# Side chains along a strand: a minibinder for ribosomal protein uL24

The surface that our binder covered was a stretch of beta strand and its neighbouring loops, rich in positive charge and dotted with hydrophobic side chains. It belonged to uL24, a protein of the bacterial large ribosomal subunit.

Target sequence: MKLKKGDTVIVIAGKDKGKTGEITQVSPKSNKVKVAGVNTAKRHTAARGQTANTGGIIDKDMPVDASNVMLVHKGKPTRVGYKIKADGTKVRVAKSTGDEI

Starting minibinder, 77 residues: MTPEEIFDEMIEEDYDVLVDFRGKSYVFEAAEESPGLYFVKLLDMKTGRFTTLARGVSYQTARNEFAKRLKFMLENQ

Predicted complex (target, then binder):
């Protein structure tokens, strides 16, 4: 998966379209990512051996399809690309700038 | 990786390949444009001008055209 934990992304489709956030987890097998503040759901936390009503309510970021987000670099959406250096090494870059990411 | 292996990964992972060549930055773009038919383009990043290296060709032909051009650029810096 060309997207990585720590990348800043913008949602380009679905209910959260236009939101930005940092990727907190990648799931390559399912082609999904978790993005901070995106696809948030309320969940009850449980105290030991008890129902969630004795713990608390927290926001959890639920996975979204990686196809629904795009890398943000220097405030602009961009595709991920790979630069091939003269010595033959491959580095991950923002296509819009050529900058290593 | 060989230029051919880079092409294979480029198609499978759907990314573009960037290369600096003689003081300019270029982008290779390639994809399946219809079933079994591929294109390869080389874009000058600064000007936006592009050259079509292949269009409407088999995977192997597109792969060969990509690899030939990338190899030339890496070897003739």
């Amino acid at each position: 998966m060309k997207l990585k934990k720590g990348d800043t992304v913008i949602v380009i489709a679905g209910k959260d379209k236009g939101k930005t956030g940092e990727i907190t987890q990648v799931s390559p097998k399912s082609n999904k990512v978790k993005v901070a503040g995106v696809n948030t759901a309320k969940r009850h936390t449980a105290a030991r051996g008890q129902t969630a009503n004795t713990g608390g309510i927290i926001d959890k970021d639920m996975p979204v399809d990686a196809s629904n987000v795009m890398l943000v670099h220097k405030g602009k959406p961009t595709r991920v690309g790979y630069k091939i250096k003269a010595d033959g090494t491959k580095v991950r870059v923002a296509k819009s700038t050529g900058d290593e990411i | 990786m060989t230029p051919e292996e880079i092409f294979d990964e480029m198609i499978e992972e759907d990314y573009d390949v960037l290369v600096d060549f003689r003081g300019k930055s270029y982008v290779f773009e390639a994809a399946e444009e219809s079933p079994g038919l591929y294109f390869v383009k080389l874009l000058d990043m600064k000007t936006g001008r592009f050259t079509t290296l292949a269009r409407g060709v088999s995977y192997q032909t597109a792969r060969n055209e990509f690899a030939k051009r990338l190899k030339f650029m890496l070897e003739n810096q």

Every structure and binding outcome here came from computer prediction, and none was measured.

At the outset, the binder's first strand paired with the backbone of target Tyr82 and Ile84, with helices and loops touching the target alongside. Each candidate was made from, and compared with, the best binder so far, which we'll call the reference.

## 1. Asp20Ala and Gln77Leu

The first candidate combined Asp20Ala with Gln77Leu, and predicted binding was much weaker. In the first strand, Asp20 had formed a salt bridge with target Lys83, while the terminal Gln77 had rested against target Ala86. The candidate could not be placed reliably on the target. Losing the charge pair was a plausible cause, though either change could have contributed.

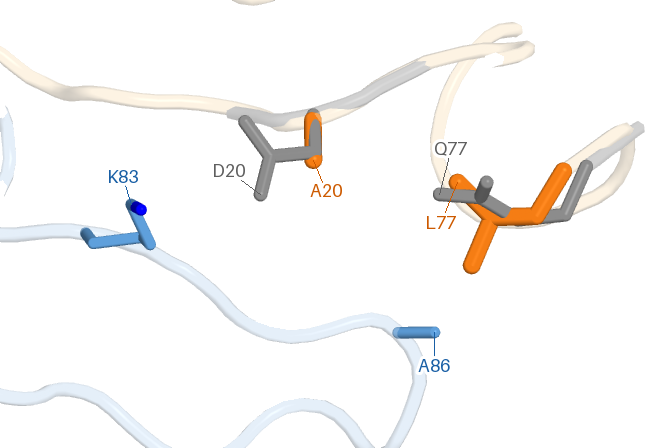
Asp20Ala and Gln77Leu laid onto the reference pose, with old side chains gray, new ones orange, and target Lys83 and Ala86 blue. Only one of the repeated predictions is pictured each time, with dashes for its possible hydrogen bonds; the text follows the consensus of the predictions, so the two can differ.

## 2. Asp16Glu

With Asp16Glu, predicted affinity decreased sharply. Asp16 had bridged target Arg79 and Lys95 while its backbone paired with target Tyr82. Glutamate kept the charge, yet no dependable complex emerged. Its extra methylene may have carried the carboxylate beyond the spot where it could serve both partners.

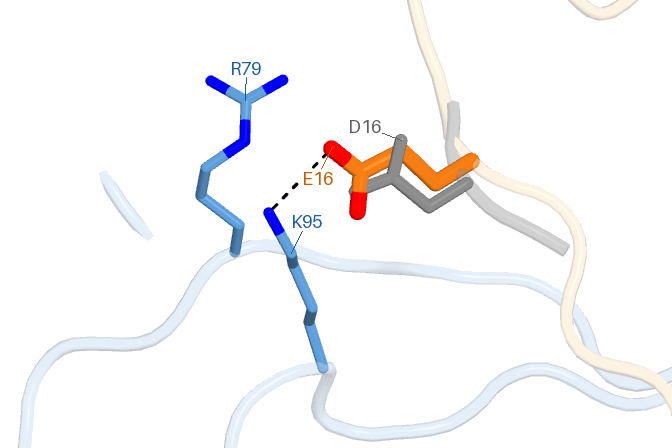
Asp16Glu beside target Arg79 and Lys95.

## 3. Asp14Glu and Tyr15Val

Asp14Glu with Tyr15Val came out behind in the prediction. In the loop before the first strand, Asp14 had made backbone hydrogen bonds with target Lys2 and Arg79, plus a salt bridge to the latter. Tyr15 had leaned on target Tyr82. The new arrangement was uncertain, and either the longer acid or the missing ring could have mattered.

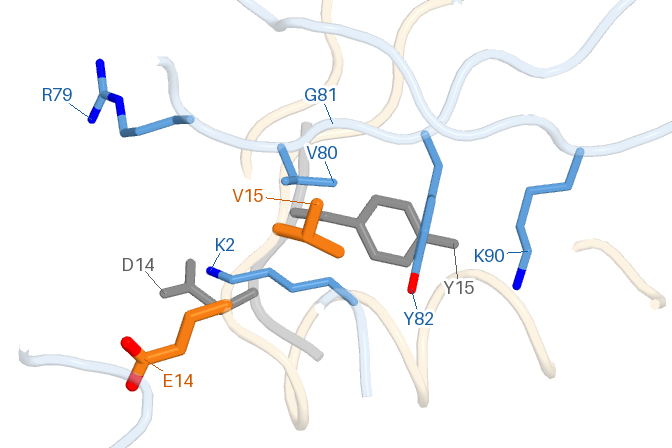
Asp14Glu and Tyr15Val near target Lys2, Arg79 and Tyr82.

## 4. Asn64Lys

Asn64Lys left predicted binding about the same. Neither side chain made lasting contact with the target from this position in the second helix, which probably explained why the added charge was tolerated. The starting design remained the reference.

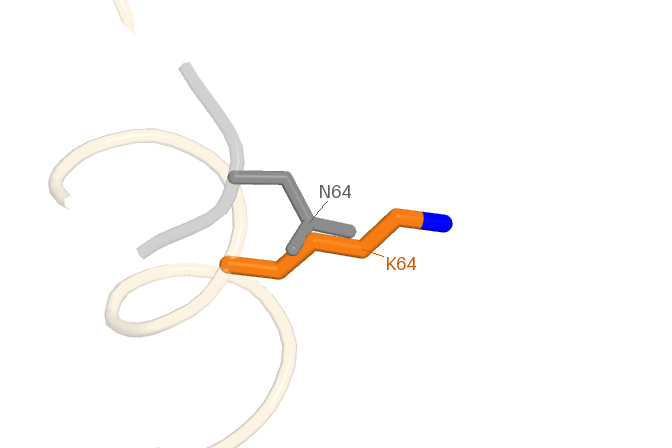
Asn64Lys, with no target residue close enough to show.

## 5. Leu18Ala

Leu18Ala was predicted to weaken binding greatly. From the first strand, Leu18 had nestled against target Gly81, Lys83 and Val93, its backbone bonded to target Tyr82 and Ile84. With alanine, the binder found no convincing position. A methyl group presumably gave too little hydrophobic packing to support the strand pairing.

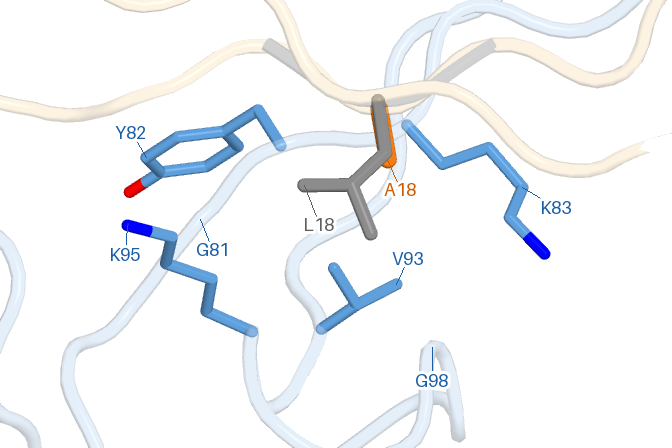
Leu18Ala laid onto the reference pose near target Gly81, Lys83 and Val93.

## 6. Val17Ile and Asp20Leu

Next came Val17Ile with Asp20Leu, and predicted affinity fell steeply. Val17 had only grazed target Tyr82 and Ile84, whereas Asp20 had paired with target Lys83. As in the first candidate, that acid was gone and the placement was unreliable, although the bulkier isoleucine might have shared the blame.

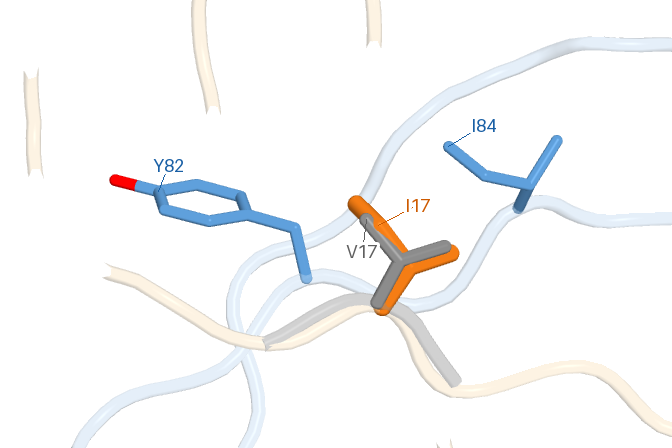
Val17Ile laid onto the reference pose beside target Tyr82 and Ile84.

## 7. Tyr15Ile and Gln77Val

The candidate carrying Tyr15Ile and Gln77Val finished far behind in the prediction. The original residues had lain against target Tyr82 and Ala86, respectively. Shorter, beta-branched replacements may have reached those partners poorly, but no trustworthy complex showed this, and the two effects could not be separated.

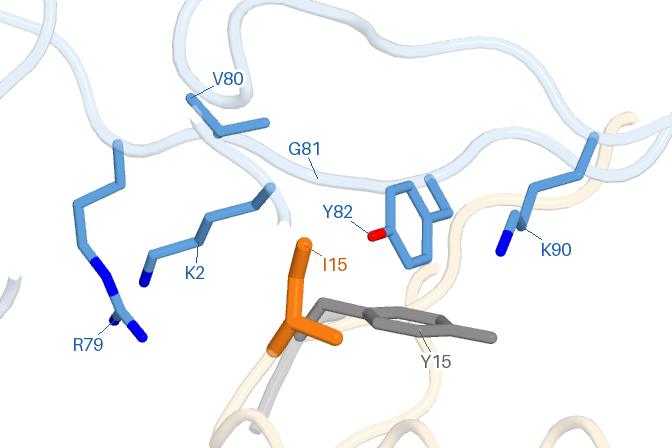
Tyr15Ile with target Tyr82 and its surroundings.

## 8. Tyr15Asp

Predicted binding was much weaker with Tyr15Asp alone. A small acid replaced the ring that had met target Tyr82, and the binder's position became uncertain. Even on this positively charged surface, position 15 seemed to need packing more than negative charge.

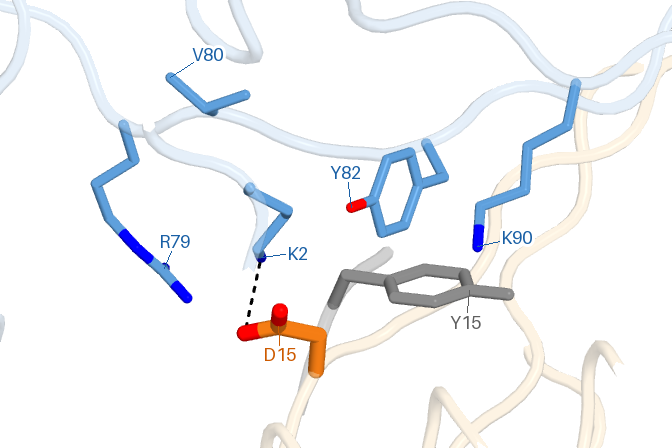
Tyr15Asp near target Lys2, Arg79, Tyr82 and Lys90.

## 9. Phe28Leu and Gln60Glu

Phe28Leu with Gln60Glu made predicted binding much stronger. Position 28, in the second strand, and position 60, in the second helix, had no persistent target contact before or after. Elsewhere, binder Asp16 gained a backbone hydrogen bond with target Val80, and binder Asp20 settled against target Lys83.

The leucine might have adjusted the binder's sheet, or the glutamate might have complemented the target's charge from a distance, but the contacts could not tell us. Both changes were carried into the new reference.

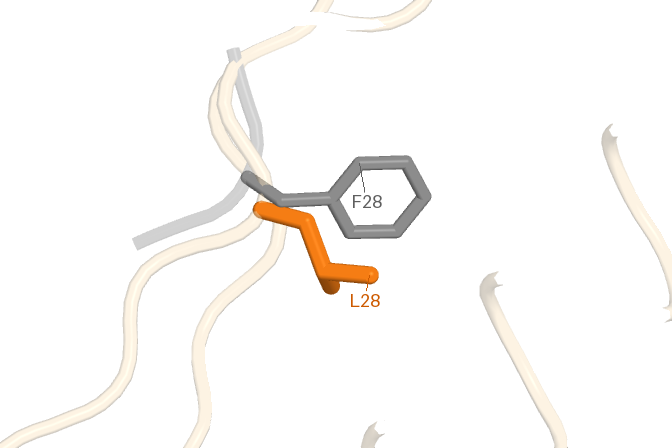
Phe28Leu, with no target residue near enough to draw.

## 10. Asp14Glu

On its own, Asp14Glu greatly decreased predicted affinity. Aspartate had tied the binder's loop to target Lys2 and Arg79, and glutamate gave no credible bound arrangement. Since the charge was unchanged, side-chain length appeared to matter here.

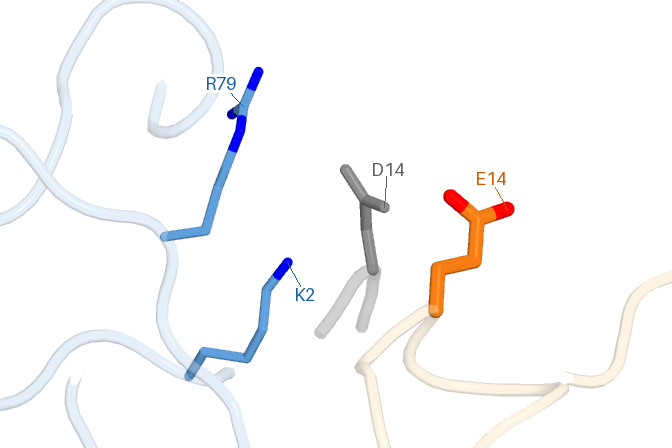
Asp14Glu beside target Lys2 and Arg79.

## 11. Asp20Arg

Asp20Arg came out far behind in the prediction. Asp20 had both touched target Lys83 and formed a salt bridge with it. Arginine left the complex unresolved, plausibly because attraction had become repulsion. All three replacements tried here had removed the acid, though only this one was tested alone.

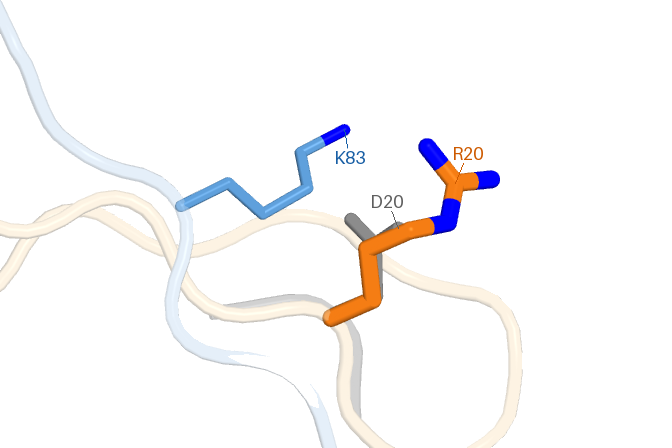
Asp20Arg laid onto the reference pose next to target Lys83.

## 12. Val27Ile

Val27Ile was predicted to weaken binding. In the second strand, valine had just brushed target Lys95, and isoleucine made fuller contact. Meanwhile, binder Glu13 lost its contact with target Met1. The added bulk may have nudged the binder, trading one contact for another.

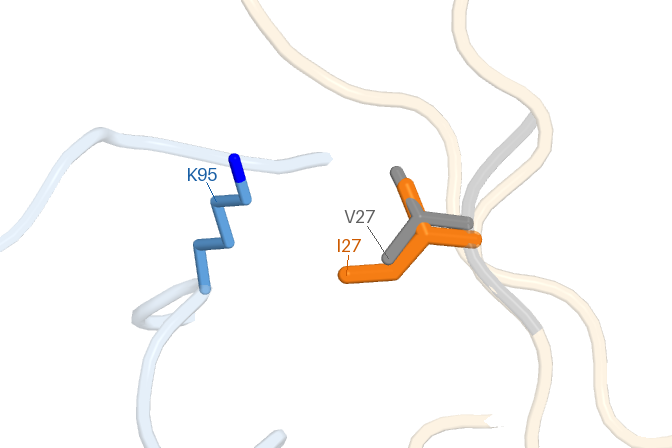
Val27Ile beside target Lys95.

## 13. Leu18Ser

With Leu18Ser, predicted binding was far weaker. A small polar group replaced the hydrocarbon that had covered target Gly81, Lys83 and Val93, and no reliable placement remained. Like alanine, serine probably left that patch underfilled.

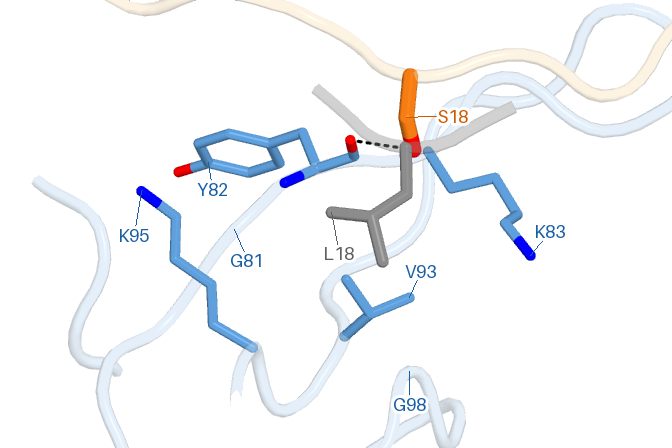
Leu18Ser near target Gly81, Lys83 and Val93.

## 14. Phe50Tyr

Predicted affinity increased with Phe50Tyr. In the fourth strand, phenylalanine had made no consistent target contact, while tyrosine lightly touched target Lys95. Binder Asp20 lost its packing against target Lys83 but kept the salt bridge. The hydroxyl may have suited the charged surroundings, although so faint a contact explained little. This candidate became the reference.

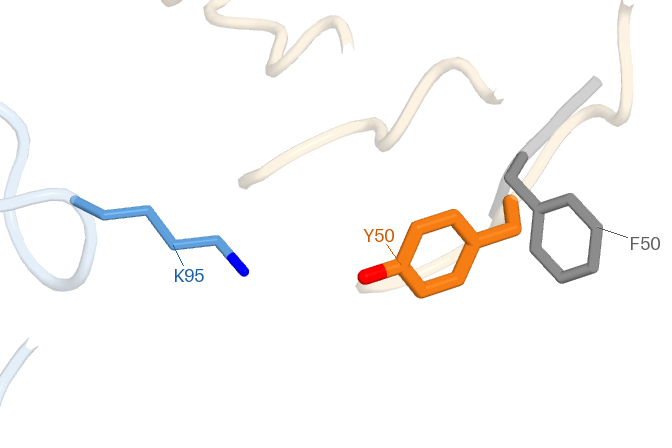
Phe50Tyr near target Lys95.

## 15. Glu9Tyr

Glu9Tyr was predicted to weaken binding substantially. From the first helix, Glu9 had formed a salt bridge with target Lys90. The binder could no longer be positioned with confidence, perhaps because a bulky neutral ring could not replace that charge pair.

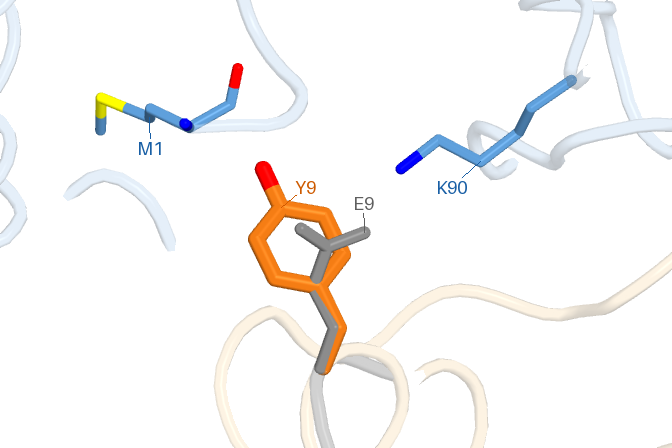
Glu9Tyr laid onto the reference pose near target Met1 and Lys90.

## 16. Asp14Arg and Tyr50Glu

Together, Asp14Arg and Tyr50Glu sharply decreased predicted affinity. In this reference, Asp14 had salt bridges to both target Lys2 and Arg79, and Tyr50 skimmed target Lys95. The candidate had no well-defined bound position. Arginine facing two positive partners was the likelier culprit, but neither change was isolated.

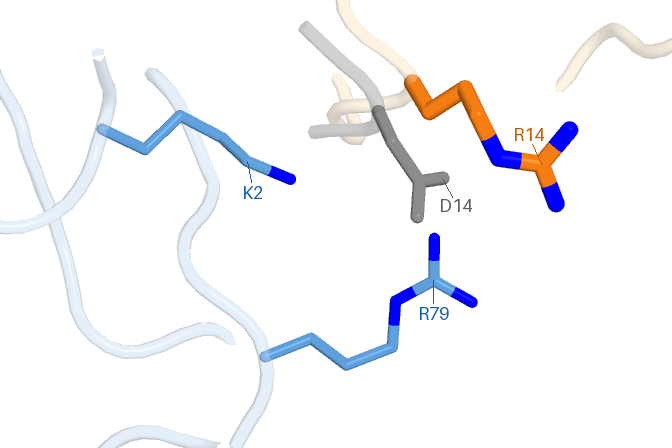
Asp14Arg beside target Lys2 and Arg79.

## 17. Asp16Pro

Asp16Pro came out behind in the prediction. Proline kept the backbone bond to target Tyr82 and lay against target Val80, Gly81 and Lys95. It gave up the salt bridges to target Arg79 and Lys95 and, lacking an amide hydrogen, the backbone bond to Val80.

Elsewhere, binder Tyr15 and Asp20 gained packing against target Lys2 and Lys83, while binder Glu13, Asp14 and Leu18 lost interactions with target Met1, Lys2 and Gly81, respectively. The new packing apparently repaid only part of the loss.

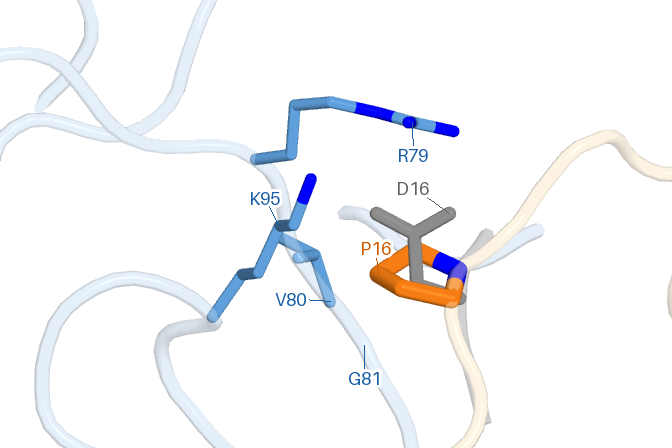
Asp16Pro with target Arg79, Val80, Gly81 and Lys95.

## 18. Glu13Asp and Leu18Phe

Predicted binding was much weaker for Glu13Asp with Leu18Phe. At the end of the first helix, position 13 exchanged contact with target Met1 for a backbone hydrogen bond with target Lys2. Phe18 kept leucine's contacts and also pressed against target Tyr82 and Gly98.

However, binder Asp14 lost its salt bridge to target Lys2, and binder Asp16 lost both its bridge to target Arg79 and its backbone bond to target Val80. Either change might have displaced those acids.

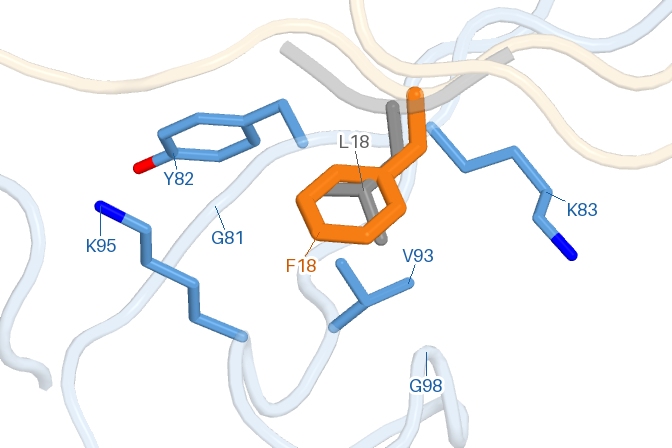
Leu18Phe among target Gly81, Tyr82, Lys83, Val93, Lys95 and Gly98.

## 19. Val27Gln

Val27Gln brought a large decrease in predicted affinity. Valine, which in this reference sat against target Lys95, gave way to a glutamine that hydrogen-bonded to it. Binder Glu13 lost contact with target Met1, and binder Asp14 lost its salt bridge to target Lys2 and its backbone bond with target Arg79. As with isoleucine, a larger residue here seemed to disturb contacts farther along the interface.

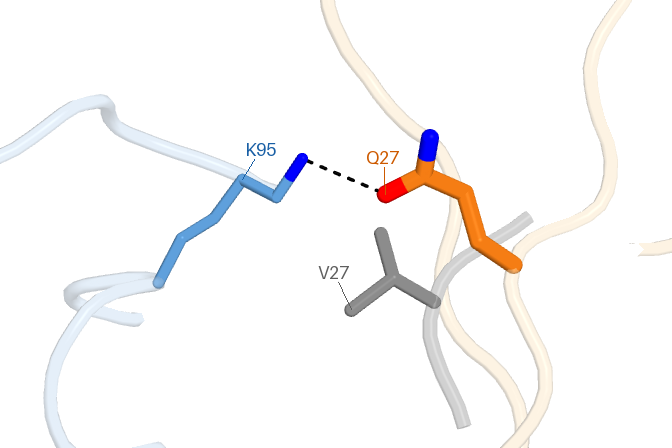
Val27Gln beside target Lys95.

## What the predictions favored

The best design overall was candidate 14, carrying Phe28Leu, Phe50Tyr and Gln60Glu. Its predicted binding was much stronger than that of the start, and its interface was modelled with confidence.

Final sequence: MTPEEIFDEMIEEDYDVLVDFRGKSYVLEAAEESPGLYFVKLLDMKTGRYTTLARGVSYETARNEFAKRLKFMLENQ

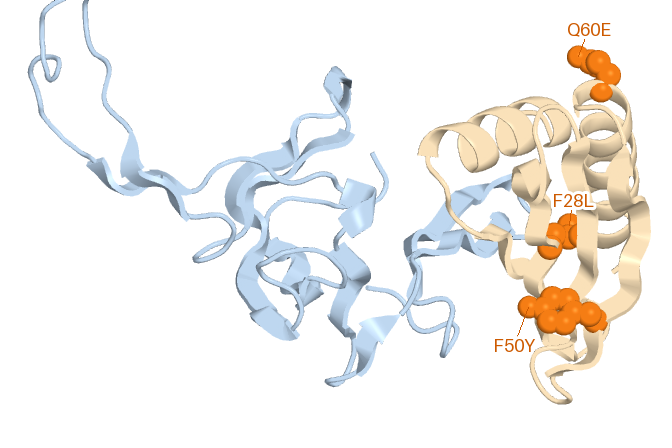
The final complex, with the target pale blue, the binder pale orange, and side chains that differ from the start as orange spheres.

So what did this target want? The predictions favored a binder strand paired with target Val80, Tyr82 and Ile84, with leucine at binder position 18 covering the patch around target Val93, and tyrosine at 15 against target Tyr82. Around that core they favored well-placed acids: binder Glu9 for target Lys90, Asp14 for target Lys2 and Arg79, Asp16 for target Arg79 and Lys95, and Asp20 for target Lys83. At the binder's rim, they preferred a compact valine at 27 and tyrosine at 50, and away from the interface, Leu28 and Glu60 as a pair.

The changes to avoid were removing or reversing those interface charges, lengthening the aspartates at 14 and 16, shrinking Leu18, stripping the ring from Tyr15 and enlarging Val27. An added local contact did not improve predicted binding when the binder's acids at 13, 14 or 16 lost contacts of their own.